# Side-chain choices in a minibinder against YafY

A site built largely from strands and loops poses a mixed chemical problem, because a binder has to accommodate charged side chains, backbone polar groups and nonpolar patches all at once. The site on this target, the putative DNA-binding transcriptional regulator YafY from Acetobacteraceae, combined strands bearing lysine, arginine and glutamate with a proline-rich loop.

The target sequence, possibly a single domain of the protein, was: MKIEIGKPSLPPVSITEIKQDFLMRYAGTKGESERRITVNGLNGEQLPNGEIRILTIKAFCHERNSPRSFKASSVKELIVPETGEVVTDILKWFREQEQ

The starting design, a helical minibinder of 86 residues, was: SKSLAELQAELRALDAEKDRLIDQFFDALAAANNGNDGPNVYKYMFDDEAAKQLMPEARRIARKIRRVRRKIYIVEMRIHLIEQAQ

A model of the two together, with the target as the first chain:
């Protein structure tokens, strides 16, 4: 019997029970596009200093009429449709809505 | 031992490599999946057991991502320890 313990890695983070529409400009591998999305989840990792870095945005894409995972670093612009607010830190924005 | 500036440069390089590998992973899934909207795409990047169900190319890329994430953790921890000591 062989027991091996893996090397330490950044803990995964999953953020659920959220919902918000955004207008998104997204630089995918096939070029830039504009999308209407309904975000319902965020996934990322926790750094040793406790900071959370978001890697993917889980959302319904209205142009494709399907759920998708978007790479967070490829998001060039997020706009709240109702107010025109430009969102630069999506996790911080959601946290502020909980207050 | 490496300086704070050298570690920060290494961190930037590792972050860039991770970002590139994530792009490749999304491309491999899109080629296999008629799009890149598999359920739980995130878990395949970070859970070796879940990744075993992927096609060989996607599984190989996910393994590279996990290796880079371990290197990032080590560099981030070294930066953290330097900052704590000051």
């Amino acid at each position: 019997m062989k027991i091996e313990i893996g090397k330490p890695s950044l803990p995964p983070v999953s953020i659920t029970e959220i919902k918000q529409d955004f207008l998104m400009r997204y630089a995918g591998t096939k070029g830039e596009s504009e999308r209407r999305i309904t975000v319902n989840g965020l996934n990322g990792e926790q750094l040793p200093n406790g900071e959370i870095r978001i890697l993917t945005i889980k959302a319904f894409c209205h142009e494709r009429n399907s759920p998708r995972s978007f790479k967070a670093s490829s998001v060039k612009e997020l706009i709240v449709p109702e107010t025109g607010e430009v969102v630069t830190d999506i996790l911080k924005w959601f946290r502020e809505q909980e207050q | 031992s490496k300086s704070l500036a050298e570690l920060q440069a290494e961190l930037r390089a590792l972050d860039a490599e991770k970002d590139r590998l994530i792009d490749q992973f999304f491309d491999a899934l899109a080629a296999a999946n008629n799009g890149n909207d598999g359920p739980n795409v995130y878990k395949y990047m970070f859970d070796d057991e879940a990744a075993k169900q992927l096609m060989p190319e996607a599984r190989r890329i996910a393994r590279k991502i996990r290796r880079v994430r371990r290197k990032i953790y080590i560099v981030e921890m070294r930066i953290h320890l330097i900052e704590q000591a000051q």

All structures, and all verdicts on whether a mutation strengthened, weakened or preserved binding, were computed rather than measured. Each variant was compared with the template, meaning the highest-ranked design up to that point.

## D19F

Replacing D19 in the binder's first helix with phenylalanine was predicted to be harmful. The aspartate had formed a salt bridge with target K71, a hydrogen bond to the same residue involving the backbone, and a hydrogen bond to target S73. The variant could not be placed on the target with confidence, so its contacts were unknown. Phenylalanine has neither charge nor side-chain hydrogen-bonding groups, which probably made it a poor partner for this polar patch. The starting design remained the template.

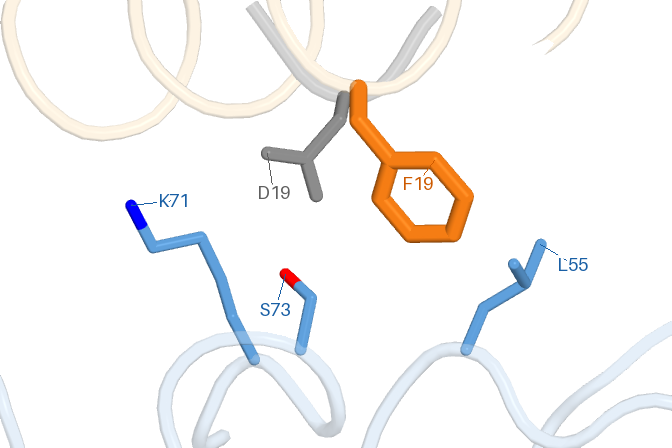
Binder mutation D19F, with the old side chain in gray, the new one in orange, and target L55, K71 and S73 in blue. Each close-up shows one of several predicted models, with close polar atoms joined by dashes; a bond that most other predictions lack is treated as absent in the text.

## Y73I

The Y73I variant ranked far lower than the template and was set aside. From the binder's fourth helix, Y73 had rested against target loop residues P8, S9, L10 and P48, whereas no reliable binding arrangement emerged with isoleucine. Aromatic rings pack well against proline, and a shorter, branched side chain probably could not cover the same broad surface, even though it was hydrophobic.

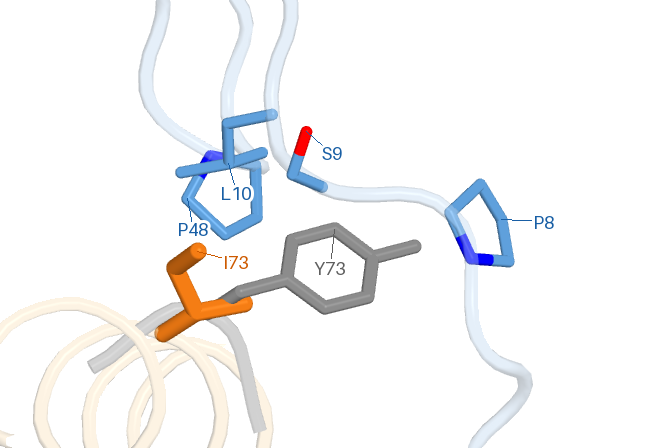
Binder mutation Y73I beside target P8, S9, L10 and P48.

## K18Y

With K18Y in its first helix, the binder was predicted to bind more weakly. K18 had occupied a mixed environment, forming a salt bridge with target E45 while lying near the like charge of target R53. Tyrosine would remove both the attraction and the repulsion. The variant's placement was too uncertain to interpret, but the result suggested that the salt bridge was worth more than any relief from R53. Lysine stayed.

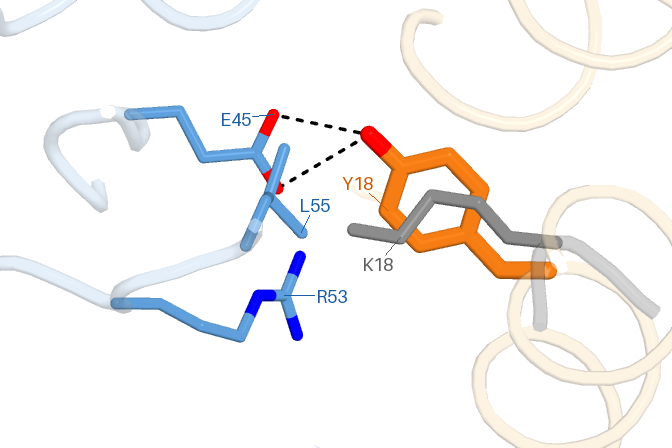
Binder position 18 in K18Y, with target E45, R53 and L55.

## Y73V

The modelled interface deteriorated with Y73V, and the template kept its tyrosine. No dependable model showed what replaced the ring's packing against target P8, S9, L10 and P48. Like isoleucine, valine is branched close to the backbone and lacks a flat face, so lost surface coverage was a plausible explanation for both. The contacts did not explain why the smaller valine cost less.

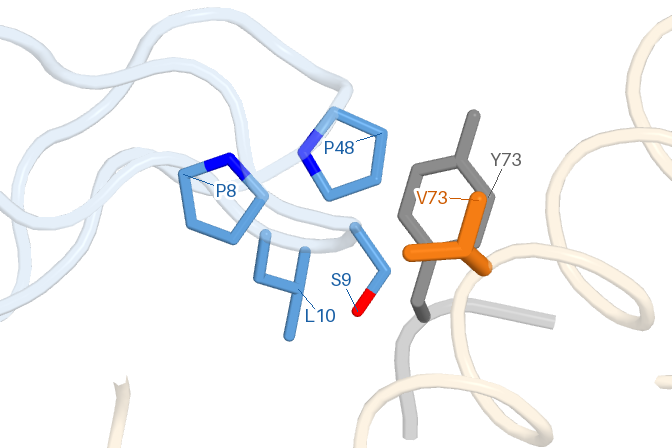
Target P8, S9, L10 and P48 around binder mutation Y73V.

## K18E

Reversing the binder's charge with K18E was predicted to be very harmful, and the mutation was dropped. On paper, glutamate might have paired with target R53, but it also gave up the salt bridge to target E45 and put a negative charge near that acid. No trustworthy complex was obtained. Turning an attraction into a repulsion would account for a larger penalty than neutral tyrosine had incurred.

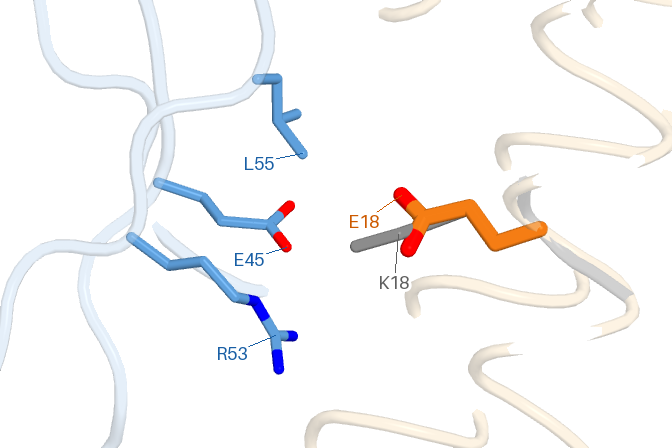
The binder's K18E variant laid onto the template's pose, with target E45, R53 and L55.

## D23P

D23P, in the binder's first helix, ranked far lower and was not kept. The aspartate had formed a salt bridge with target K71, while the proline variant had no well-defined position on the target. Proline also lacks the amide hydrogen needed for helical hydrogen bonding and tends to kink a helix. Lost charge pairing and backbone distortion could both have contributed, and this variant did not separate them.

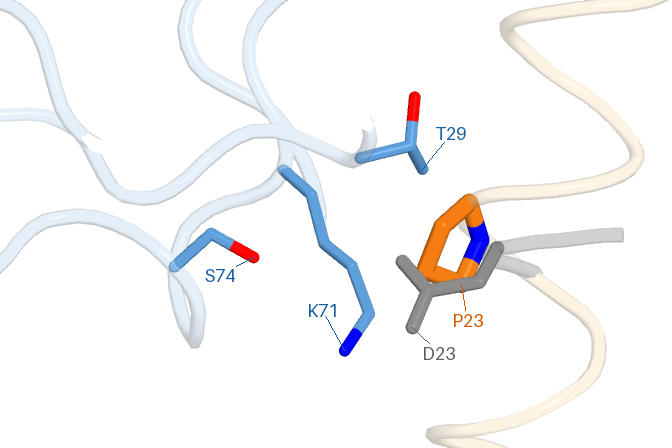
Binder mutation D23P near target T29, K71 and S74.

## K18M

The K18M binder was predicted to bind more weakly, leaving the template unchanged. Methionine roughly preserves the length and flexibility of lysine but cannot form its salt bridge with target E45. Although the new contacts could not be established, the pattern at this position was consistent: both neutral replacements ranked lower, and the acidic one far lower. That pointed to the positive charge as the useful feature, despite nearby target R53.

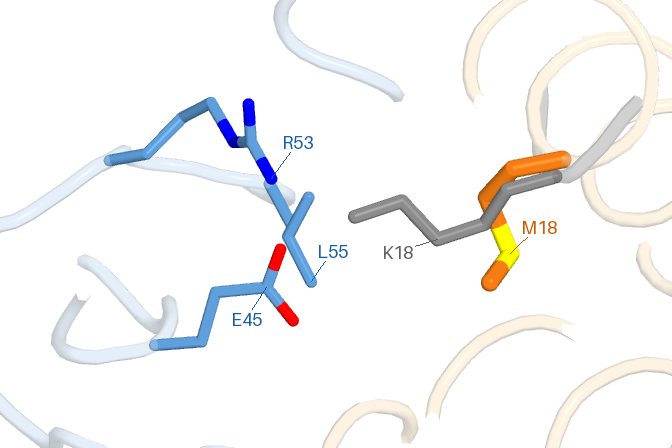
The binder's K18M variant superimposed on the template's pose, beside target E45, R53 and L55.

## F26P

F26P made the modelled interface deteriorate sharply, so phenylalanine was retained. Binder F26 had only grazed target S69 and K71, and the variant gave no credible docked arrangement. Losing such light contact seemed too little to explain the penalty. More likely, proline disturbed the first helix, which also presented binder D19, I22 and D23 to target K71 and binder D27 to target T29.

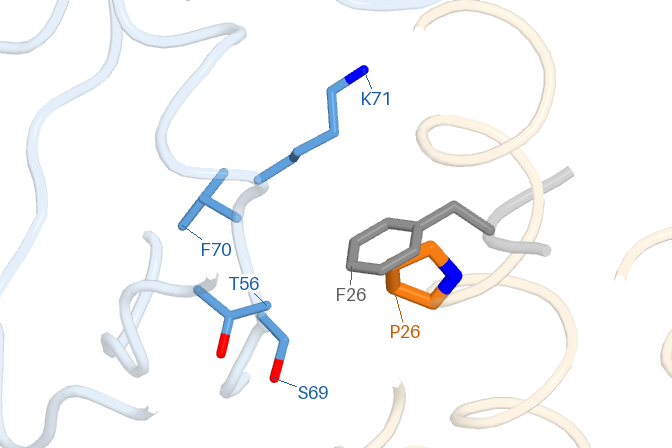
Binder mutation F26P with target T56, S69, F70 and K71.

## D19S

The binder carrying D19S ranked lower than the template and was discarded. Serine can form hydrogen bonds, but it is shorter than aspartate and cannot replace the salt bridge to target K71. Whether it still reached target S73 was unclear, because the complex was modelled with little confidence. Since a small polar residue and a large nonpolar one had both fallen short here, the carboxylate itself probably mattered.

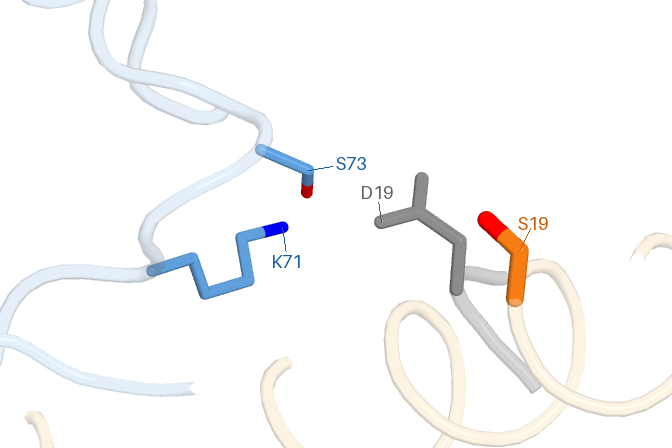
Binder mutation D19S next to target K71 and S73.

## R69Y

R69Y, in the binder's fourth helix, was predicted to be harmful. The arginine had linked separate parts of the target through a hydrogen bond to the L10 backbone and a salt bridge with E45. Tyrosine's contacts could not be assigned reliably. Its hydroxyl can donate a hydrogen bond, but the neutral, rigid side chain was probably unable to serve both partners. The starting design was still the template.

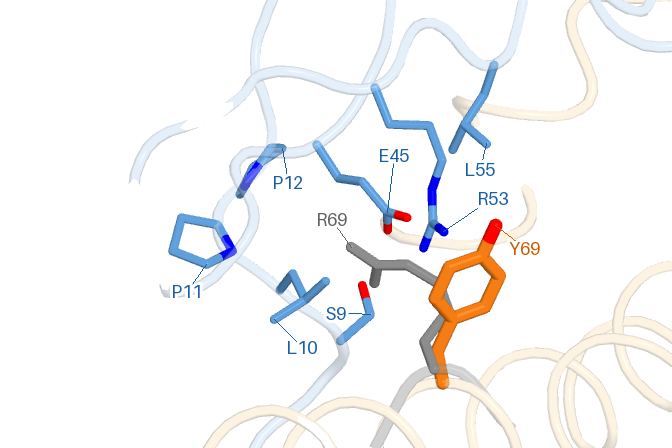
Binder mutation R69Y among target residues including S9, L10, P11, P12 and E45.

## E76A

With E76A, the binder was predicted to bind much more tightly, and this variant became the template. Position 76 in the fourth helix lay against target P48 both before and after, so the contacts alone did not explain the gain. One possibility was that alanine met the nonpolar proline ring without the cost of drawing a carboxylate partly out of water. Alanine also favors helices, and its small size may have let this one settle more comfortably against the target.

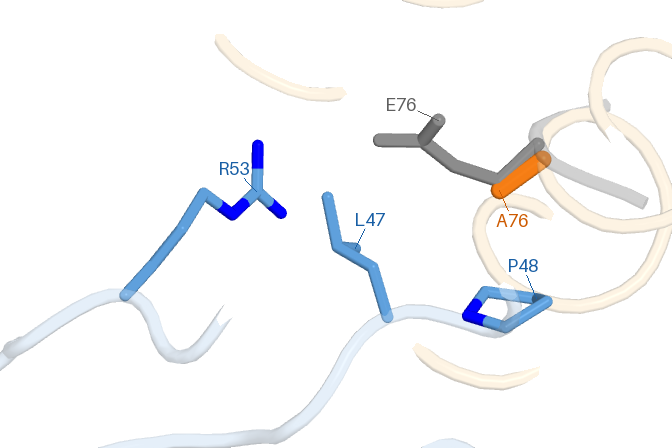
Binder mutation E76A alongside target L47, P48 and R53.

## D37P

Adding D37P to the E76A template improved the modelled interface. In that template, binder D37 sat in the loop after the first helix and had no persistent contact with the target. Proline packed against target R68, and nearby binder V41 gained a backbone hydrogen bond to target S69.

Proline's restricted backbone may have held the loop in a shape suited to the target strand. The same restriction had probably been a liability at the helical positions 23 and 26. The mutation was carried forward with E76A.

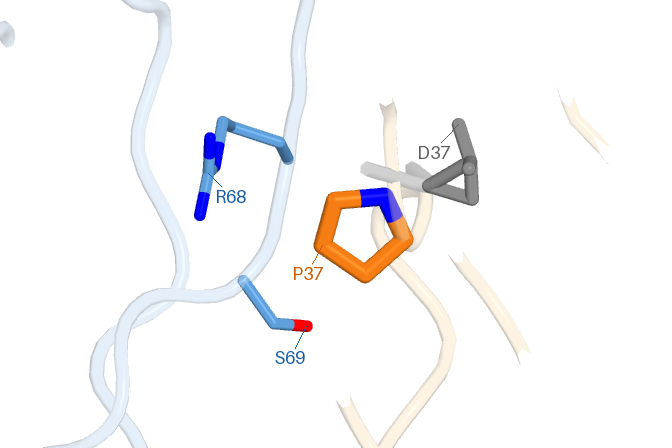
Binder mutation D37P beside target R68 and S69.

## Q53K

Q53K was predicted to be harmless, ranking about level with the template. Neither glutamine nor lysine at this position in the binder's third helix engaged the target consistently, so the added charge presumably had no partner to act on. With no clear benefit, the mutation was not adopted.

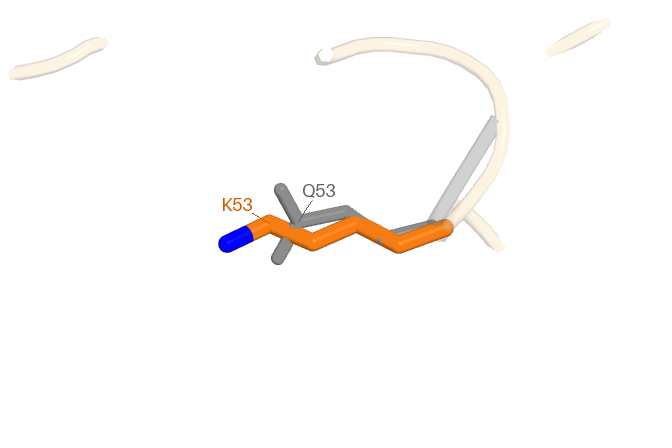
Binder mutation Q53K, with no target residue close enough to be drawn.

## Q8K

The ranking was essentially unchanged by Q8K, and the template stayed as it was. Binder position 8 lay early in the first helix and made no lasting target contact with either side chain. Together with Q53K, this suggested that an extra positive charge away from the interface mattered little, in contrast to the specifically paired charge of binder K18.

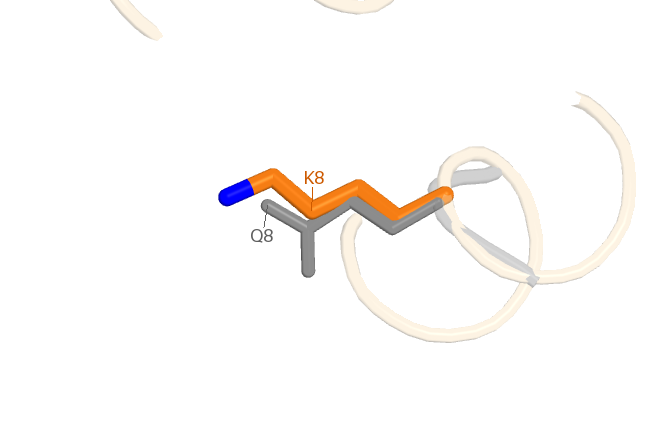
Binder mutation Q8K, too far from the target for any of its residues to appear.

## F46M

F46M, in the binder's second helix, ranked higher and joined E76A and D37P in the template. Phenylalanine had packed against target L55, whereas methionine only brushed it, and binder Y42 also lost its packing against target P12. These losses offered no explanation for the improvement. A flexible side chain may have eased crowding caused by the rigid ring, but that remained conjecture.

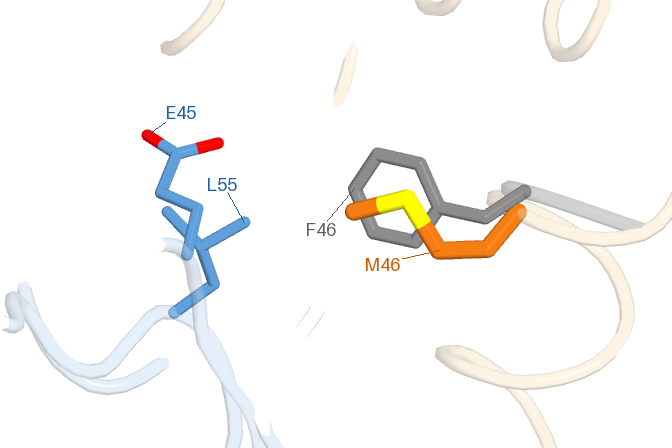
Binder mutation F46M with target E45 and L55.

## N36D

The N36D variant was predicted to bind about as tightly as the template and was not carried forward. In the binder's loop, asparagine had formed a hydrogen bond with target S66, while aspartate formed a salt bridge with target R64 instead. The exchange appeared roughly even, perhaps because an ion pair between loops competes with water and restricts otherwise mobile side chains.

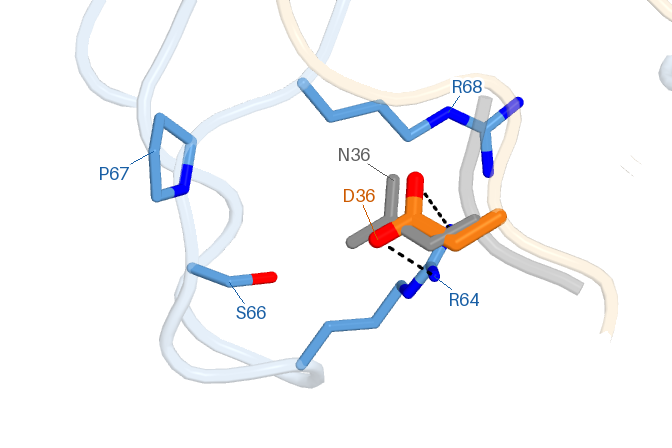
Binder mutation N36D near target R64, S66, P67 and R68.

## The resulting design and what the target favored

The best design combined E76A, D37P and F46M. It ranked far higher than the start, and its interface was predicted with confidence.

Its sequence was: SKSLAELQAELRALDAEKDRLIDQFFDALAAANNGNPGPNVYKYMMDDEAAKQLMPEARRIARKIRRVRRKIYIVAMRIHLIEQAQ

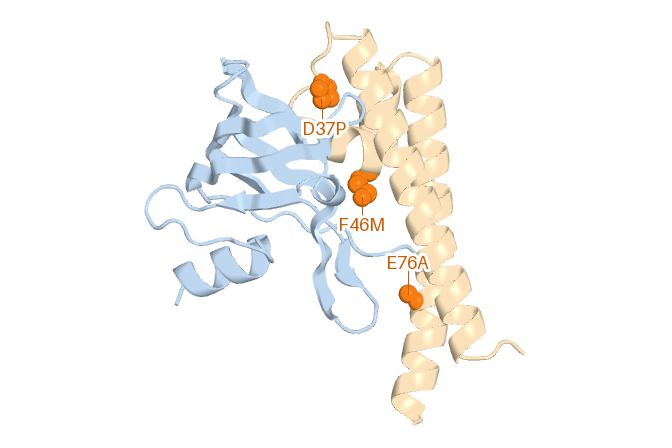
The whole final complex, with the target in pale blue, the binder in pale orange and the side chains that differ from the start as orange spheres.

The predictions favored specifically placed charges on the binder: acidic D19 and D23 facing target K71, and basic K18 and R69 facing target E45. The case for charge was strongest at positions 18 and 19, where chemically different replacements all ranked lower. In the final model, the binder's first helix also paired D15 with target R53, hydrogen-bonded D27 to target T29, and packed I22 against target K71, although none of those positions was varied. Binder F26 by then lay against target T56, S69, F70 and K71.

Along the binder's fourth helix, the predictions favored aromatic Y73 against target P8, S9 and L10, and a small, uncharged A76 against target P48, which binder M77 and H80 also contacted. They preferred proline at binder position 37, in a stretch where G38, P39 and V41 made backbone hydrogen bonds with target S69. In the second helix, binder Y42 sat against target N43 and G44, and methionine was preferred to phenylalanine at position 46 despite its lighter contact.

The changes to avoid, on these predictions, were removing or reversing the paired charges, replacing the binder's Y73 ring with a branched aliphatic side chain, and putting proline into the contact region of the first helix. Adding lysine away from the interface, or trading the hydrogen bond at binder position 36 for a salt bridge, brought no clear predicted gain.